# Mutating a minibinder against a Fusarium reductase domain

An aspartate on a target loop stood out from the leucines, isoleucines and valines around it, offering a negative charge beside a largely hydrophobic site. The target was the pyrroline-5-carboxylate reductase catalytic N-terminal domain-containing protein from the Fusarium solani species complex, and the binder was a 63-residue miniprotein. All structures and binding outcomes here were computed, and only experiments could confirm them.

Target sequence: MTNTTPLTVALLGCGNLRTALAAGILNPINGDAVDVNHLIATVGSEASQRCVQDALSKHSSRLTVLLAQENVRAVQEADVVLLAFKPVKREEVFGALGFKEVLRGKLVISIMAGISIKELNRLALEGKDALKDPSPLQAVRAP

Starting binder: SSEEEEEEEEERLLQLLIRLIRRLISAGRHSRRKVIVNIQPKVDDDGEPTLEVSKQVVNEDDD

Predicted complex (target, then binder):
Amino acid sequence: MTNTTPLTVALLGCGNLRTALAAGILNPINGDAVDVNHLIATVGSEASQRCVQDALSKHSSRLTVLLAQENVRAVQEADVVLLAFKPVKREEVFGALGFKEVLRGKLVISIMAGISIKELNRLALEGKDALKDPSPLQAVRAP
Amino acid sequence: SSEEEEEEEEERLLQLLIRLIRRLISAGRHSRRKVIVNIQPKVDDDGEPTLEVSKQVVNEDDD
Repeated sequence: MTNTTPLTVALLGCGNLRTALAAGILNPINGDAVDVNHLIATVGSEASQRCVQDALSKHSSRLTVLLAQENVRAVQEADVVLLAFKPVKREEVFGALGFKEVLRGKLVISIMAGISIKELNRLALEGKDALKDPSPLQAVRAP
Repeated sequence: SSEEEEEEEEERLLQLLIRLIRRLISAGRHSRRKVIVNIQPKVDDDGEPTLEVSKQVVNEDDD
């Protein structure tokens, strides 16, 4: 293991309005020790891809912009995964072949509006949840 | 103005979000455990924008 191993962040759902977030992730903040070497952003269309590339052109050497069809590739190459796509797409994104597998061992951060931590666990832990519900729960009603 | 106030609040929230994300990366960069962090923008009791954070350490077979 080398001390020069790059830290790569995948930002899934970097629509046109997320470019300030992407830039902020790439730019050092005074006094913080985080050195993000590369950002992989995914977008929903080629038009958005060009817009994001143009908006972040100053960062082009540390930025890769992919289409959402390549979300699995983006996650596979990343150390940290930010889930920023529209919440309605969550089943589609997590249902992509291999997506849950490449999330293993990653730091996952979700900013999807209105999606609870419980829902995130359901989406990310498919196989685990399928086997861990063997019982009727306690007969206690929530208050 | 109301429009300028909303823009200022949105910028503050963005900066909080960026700082929080970078801190989470710093804290979790060398961790071998899986962590899921959920960040929800909220409005506190005073009407101020804020971030609600919840965290789940993921227990897997290969823990």

At the start, binder R22 formed a salt bridge with that aspartate, target D32. The rest of the binder's helix lay against nonpolar residues, including target L21, V34, V80, L82 and I109. Its first strand paired with target V108 and S110, while its second passed target I117 and N121. Every mutation below was in the binder, and each step was made from, and compared with, the best design so far.

## Step 1: I21L + L24A + R29N + N38Y

With I21L + L24A + R29N + N38Y, the design ranked far lower and was dropped. On the first strand, binder N38 had hydrogen-bonded to the backbone of target I115. Tyrosine kept the packing against target I117 and L120 but lost that bond, as did nearby binder Q40, and the pose shifted. In the helix, A24 largely let go of target I109, L21 gained packing and N29 stayed on target L7. The lost bonds may have mattered, though no mutation was isolated.

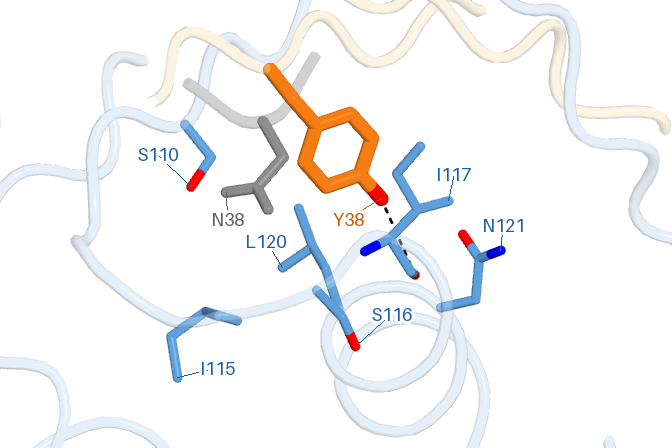
N38Y near target I115, I117 and L120, with the old side chain gray, the new one orange and target residues blue. The close-ups each come from a single predicted structure, whose polar contacts are dashed; the text goes by what most predictions agree on, which may be fewer bonds.

## Step 2: V35A

V35A left the ranking about the same and was not kept. This first-strand residue bonded to target V108 through its backbone, which alanine could do as well as valine.

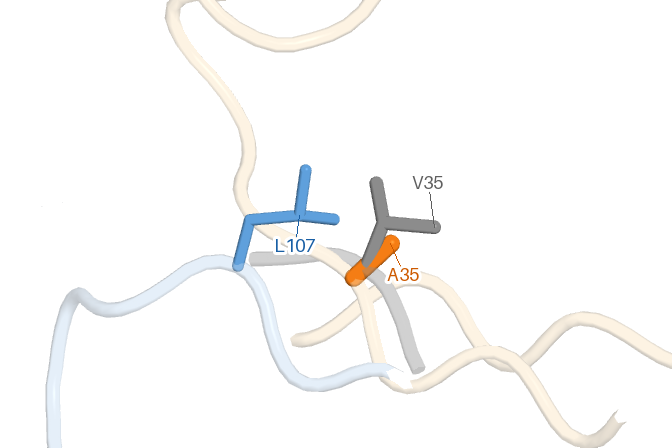
V35A beside target L107.

## Step 3: I25H

I25H made the design less likely to bind, by the model, and was discarded. In the helix, isoleucine had packed against target L7, V34 and V80. Histidine kept L7 but traded the valines for target D79, the pose shifted, and binder I21 left target L82. A polar ring probably fitted this aliphatic patch poorly.

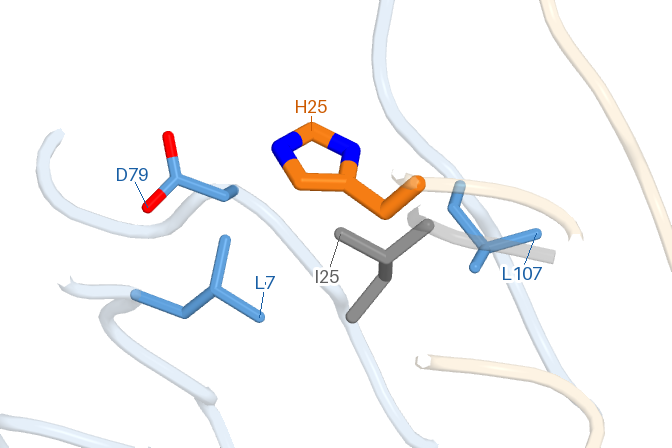
I25H near target L7, D79 and L107, with the old binder laid onto the new pose.

## Step 4: S54Q

S54Q ranked higher and became the best design so far. On the second strand, serine had hardly reached target I117. Glutamine packed against it and hydrogen-bonded to the backbone of target S135, while binder E52 gained contact with target L137. The longer side chain plausibly helped seat this strand.

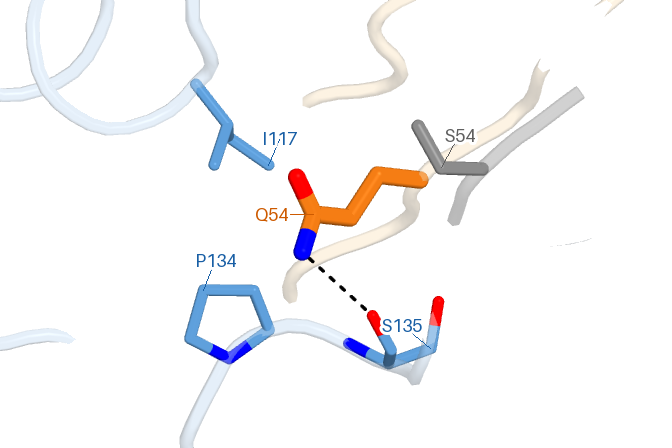
S54Q with target I117, P134 and S135.

## Step 5: L24E + K55R + D63Q

L24E + K55R + D63Q was more likely to bind, by the model, and all three mutations were carried forward. The contacts offered little explanation. Binder E24 mostly gave up leucine's packing on target I109, R55 lost the backbone bonds to target S135, and the terminal Q63 had no stable partner. Elsewhere, binder R22 gained target P28 and binder I36 gained target N121, but binder Q54 eased off target I117.

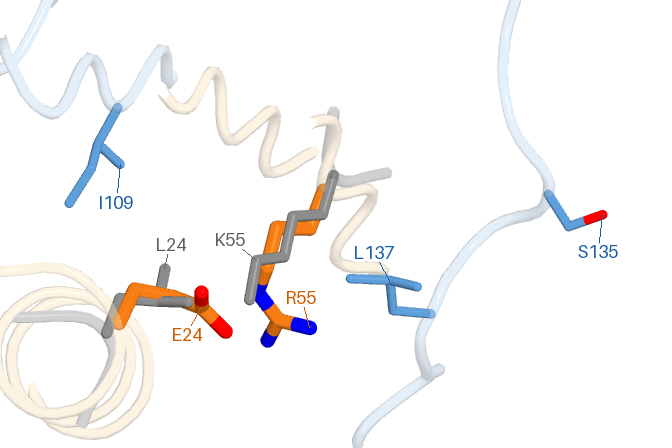
K55R and L24E with target I109, S135 and L137.

## Step 6: I25V + S26E + D45L

The combination I25V + S26E + D45L ranked lower and was set aside. Valine preserved the helix's contacts with target V34 and V80 and also touched target L7, while L45 in a binder loop found no lasting contact. Binder E26 packed on target V34 but brought a negative charge close to target D32, making repulsion a plausible cause.

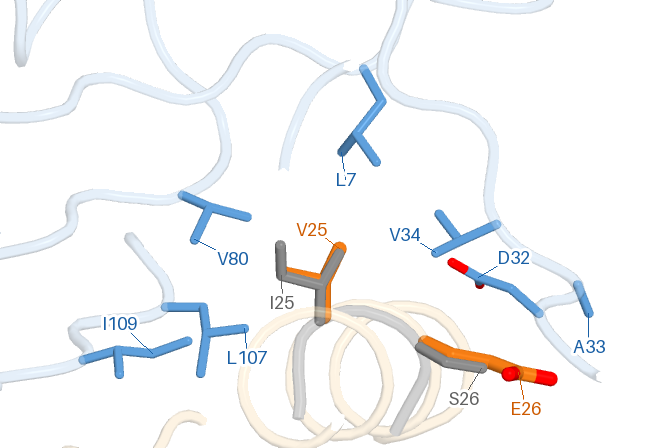
I25V and S26E near target L7, D32, V34 and V80.

## Step 7: Q56V

After Q56V the ranking was essentially unchanged, so glutamine stayed. Valine still packed against target I117 from the second strand, but lost target P134 and the hydrogen bond to target N121. That bond appeared dispensable.

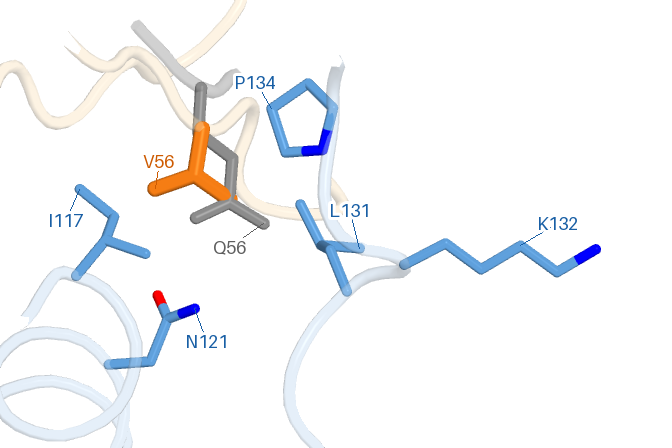
Q56V with target I117, N121 and P134.

## Step 8: E52L + Q56K + D62K

E52L + Q56K + D62K also ranked about level and was not adopted. Binder L52 packed on target A139 as glutamate had, and K56 lay against target I117 and N121 without the hydrogen bond. The charge reversal at binder position 62 fell in the tail, which had no settled contact there before or after.

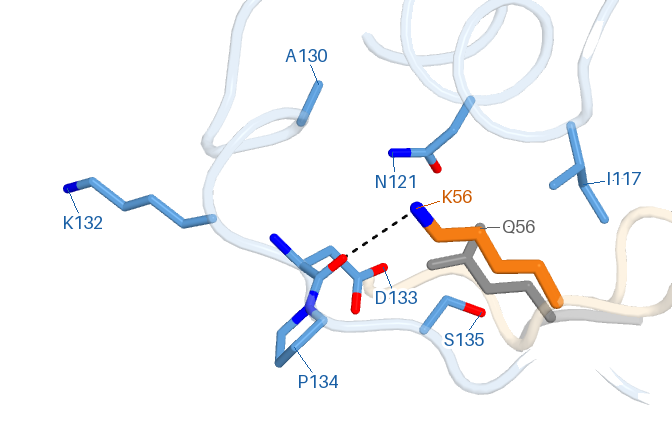
Q56K near target I117, N121 and P134.

## Step 9: L14M + E24Y + V53L + D62E

By the model, L14M + E24Y + V53L + D62E was less likely to bind, and it went no further. Binder M14 kept target L21, Y24 only grazed the target as glutamate had, and L53 retained the backbone pairing with target Q138. Binder E62 even added a salt bridge to target K128. Binder I36 lost target N121, but the contacts did not clearly explain the decline.

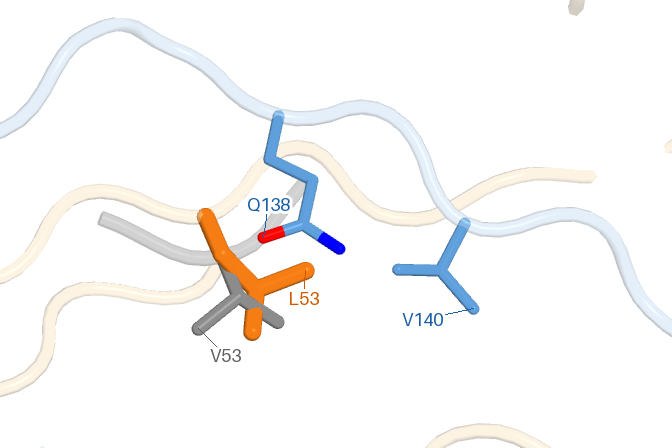
V53L beside target Q138 and V140.

## Step 10: I18Q + E52Y + Q56L

I18Q + E52Y + Q56L ranked much lower and was abandoned. Binder I18 had packed against target L21 and G24, whereas glutamine met target A33 instead. The pose shifted, separating binder L17 from target I111 and binder I21 from target L82. On the second strand, Y52 loosened from target A139 and L56 stayed on target I117. Since position 56 had tolerated other substitutions, the polar residue in the helix's hydrophobic face was a likelier, though unproven, cause.

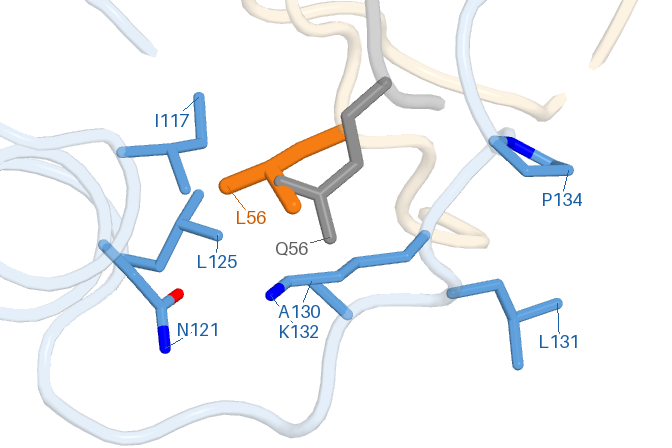
Q56L with target I117, N121 and K132.

## Step 11: V35T

V35T made no appreciable difference to the ranking and was left out. Threonine lost valine's packing on target L107 but kept the backbone bond to target V108. As with alanine, the strand pairing seemed to matter more than the side chain.

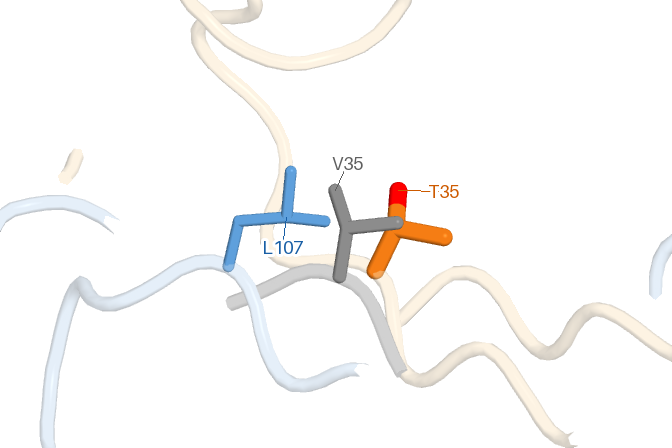
V35T next to target L107.

## Step 12: R22V + R23L + I25M

Together, R22V + R23L + I25M ranked lower, and none was retained. Arginine 22 of the binder had bridged to target D32 and bonded to the backbone of target I25, N27 and V34. Valine, short and nonpolar, kept only packing on V34. Binder M25 left target V34 for L7 and L107 while holding V80, and L23 made no consistent contact. Binder L17, I18 and I21 also lost packing, suggesting a less well seated helix.

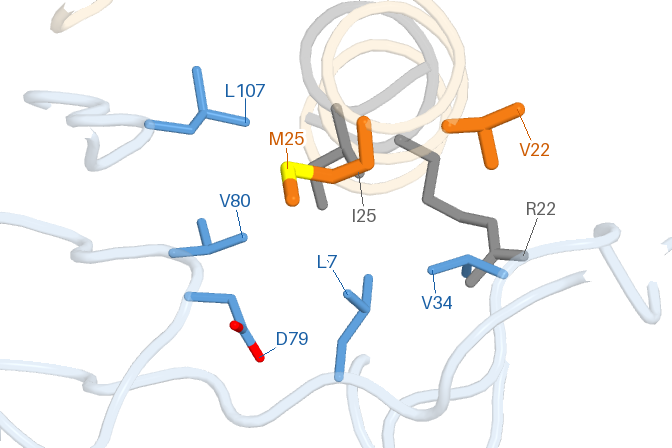
R22V and I25M near target L7, V34, V80 and L107, with the old binder laid onto the new pose.

## Step 13: L14M + S26Y + I36N + N59H

L14M + S26Y + I36N + N59H was about as likely to bind as the best design so far, by the model, and did not replace it. Binder N36 exchanged packing on target L120 and N121 for a hydrogen bond to N121, while Y26 packed on target A33 and V34. Binder M14 stayed on target L21, and H59 remained free. Gains and losses may have cancelled.

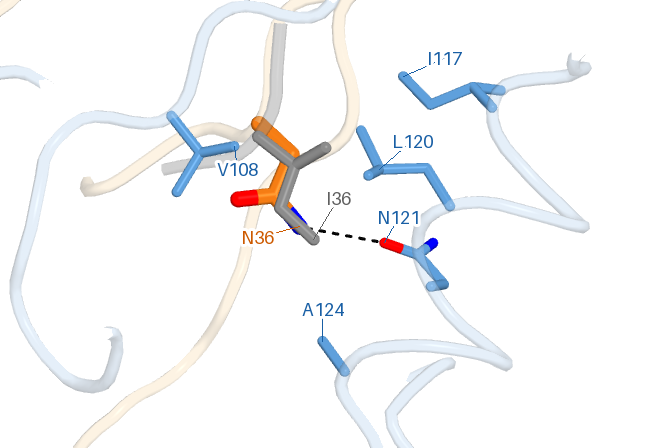
I36N near target L120 and N121.

## Step 14: G28S + N38Q + R55K + Q56M

The ranking held roughly steady with G28S + N38Q + R55K + Q56M, which was not kept. Although the pose shifted, binder Q38 preserved the bond to the backbone of target I115, unlike the earlier tyrosine, and added bonds to target S110 and M112. Neighbouring binder Q40 lost its own bond to M112. Binder S28 touched target L107, M56 packed on target I117 and N121, and K55 remained peripheral.

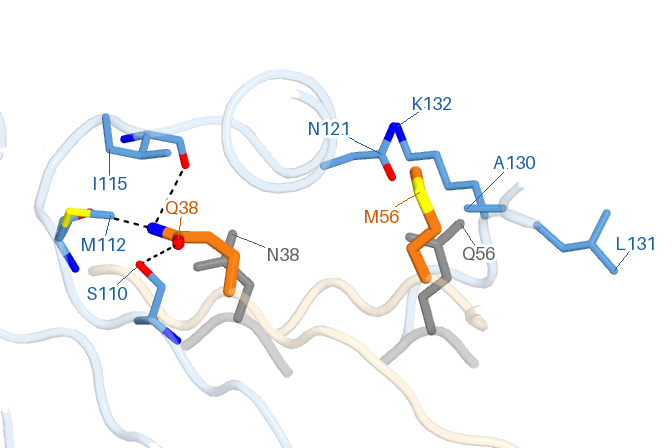
N38Q and Q56M with target S110, M112, I115 and N121.

## Step 15: H30S + Q54F + V57Q

H30S + Q54F + V57Q ranked neither clearly higher nor lower and was passed over. Binder Q54 by now only brushed target I117 and L137, and phenylalanine made little contact either. Binder S30 and Q57 had no stable partners. The earlier gain at position 54 therefore may not have required glutamine specifically.

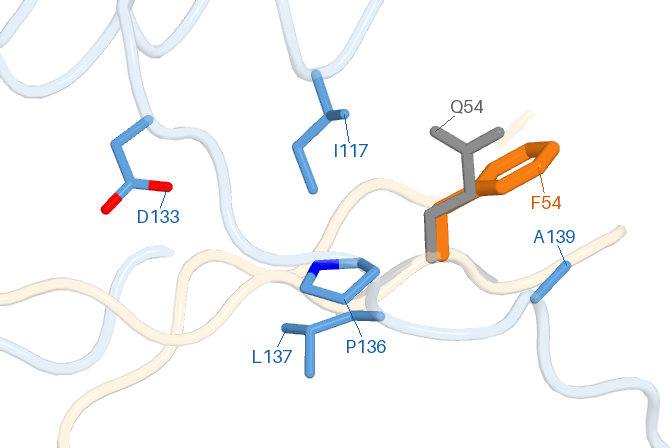
Q54F near target I117 and L137.

## Step 16: R22Y + G28H + R33D + D62Q

R22Y + G28H + R33D + D62Q ranked higher and became the best design so far. Binder Y22 gave up the salt bridge to target D32, but kept a bond to the backbone of target I25 and packed against target I25, P28, D32 and V36. Unlike valine, it offered both reach and a hydrogen-bond donor. Binder H28 packed on target L107, D33 formed a new salt bridge with target K132, and Q62 skimmed target R104. The strand pairing also extended, joining binder V35 to target K106. Credit could not be assigned to any one mutation.

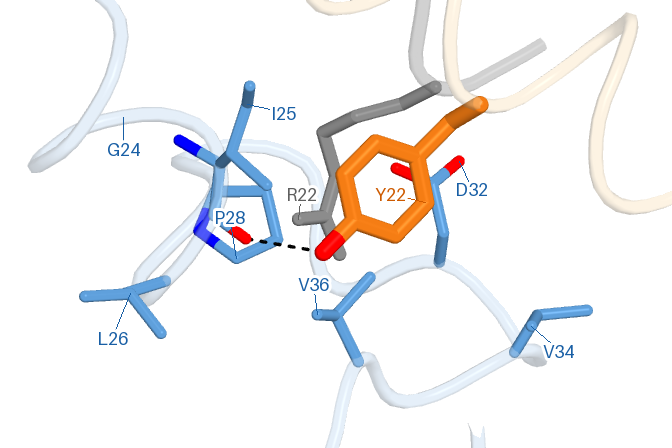
R22Y among target I25, P28, D32 and V36.

## Step 17: H28L + H30T + D44I

H28L + H30T + D44I lowered the modelled likelihood of binding and was rejected. Binder L28 still packed on target L107, and position 30 stayed out of contact. Isoleucine, however, could not replace the salt bridge from binder D44 to target R141. The bridge from binder D33 to target K132 and the V35 pairing with target K106 also disappeared, so lost polar contacts probably contributed.

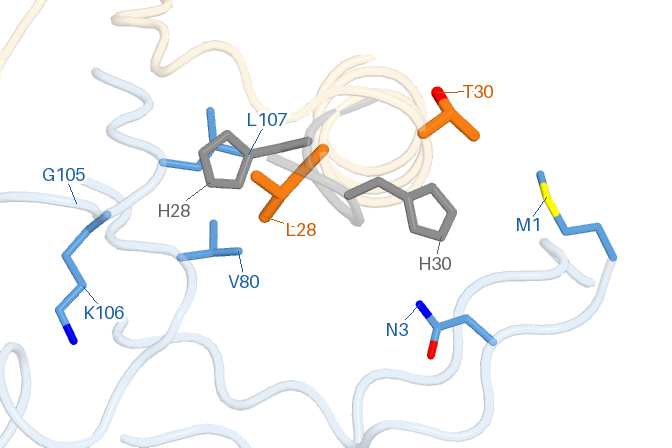
H28L and H30T near target K106 and L107.

## Step 18: H30G + R55K + N59D

H30G + R55K + N59D ranked much the same and was not carried forward. Binder K55 and D59 preserved their backbone pairing with target S135 and A130, respectively, with small changes in packing, and G30 stayed clear of the target. Contacts made through the main chain again seemed tolerant of substitution.

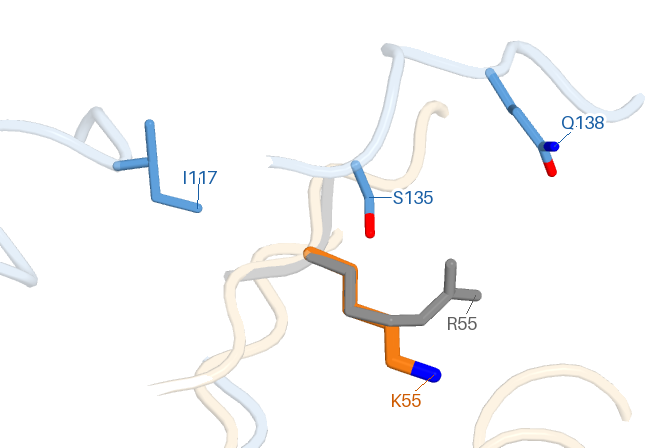
R55K with target I117, S135 and Q138.

## The resulting design

The best design overall came from step 16 and carried R22Y + L24E + G28H + R33D + S54Q + K55R + D62Q + D63Q. It ranked far higher than the start, with a confidently predicted interface.

Final binder: SSEEEEEEEEERLLQLLIRLIYREISAHRHSRDKVIVNIQPKVDDDGEPTLEVQRQVVNEDQQ

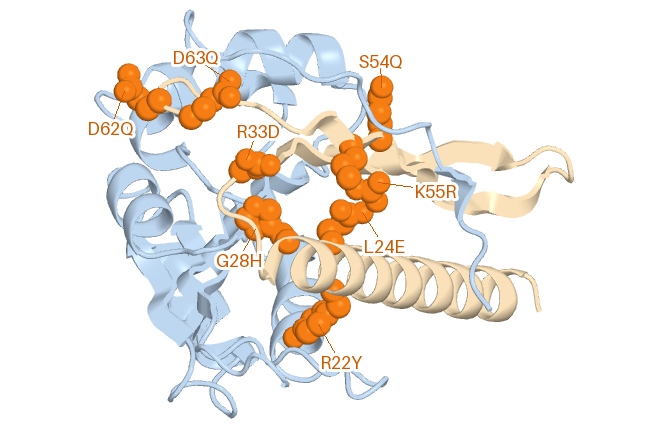
The whole final complex, with the target pale blue, the binder pale orange and side chains that differ from the start as orange spheres.

## What this target wants from a binder

The predictions favored a hydrophobic helix face, with binder L14, L17, I18, I21 and I25 covering target L21, G24, V34, V80, L82, I109 and I111. Isoleucine at binder position 25 fared best, although only histidine was compared with it alone. Position 22 suited a long side chain able to bond to the target backbone, such as tyrosine or arginine.

They also favored strand pairing, from binder V35, V37 and I39 to target K106, V108 and S110, and from binder L51 through N59 to the target stretch between A130 and V140. Amides at binder positions 38 and 40 could bond to the backbone around target I115, and glutamine outranked serine at 54. Acidic residues at binder positions 33, 44 and 46 complemented target K132 and R141. Binder positions 30, 35, 55 and 56 tolerated several side chains.

The predictions argued against histidine at binder position 25. More tentatively, because these came with other mutations, they disfavored a polar residue at 18, a short nonpolar one at 22, a negative charge at 26 beside target D32, an aromatic ring at 38 and loss of the acid at 44.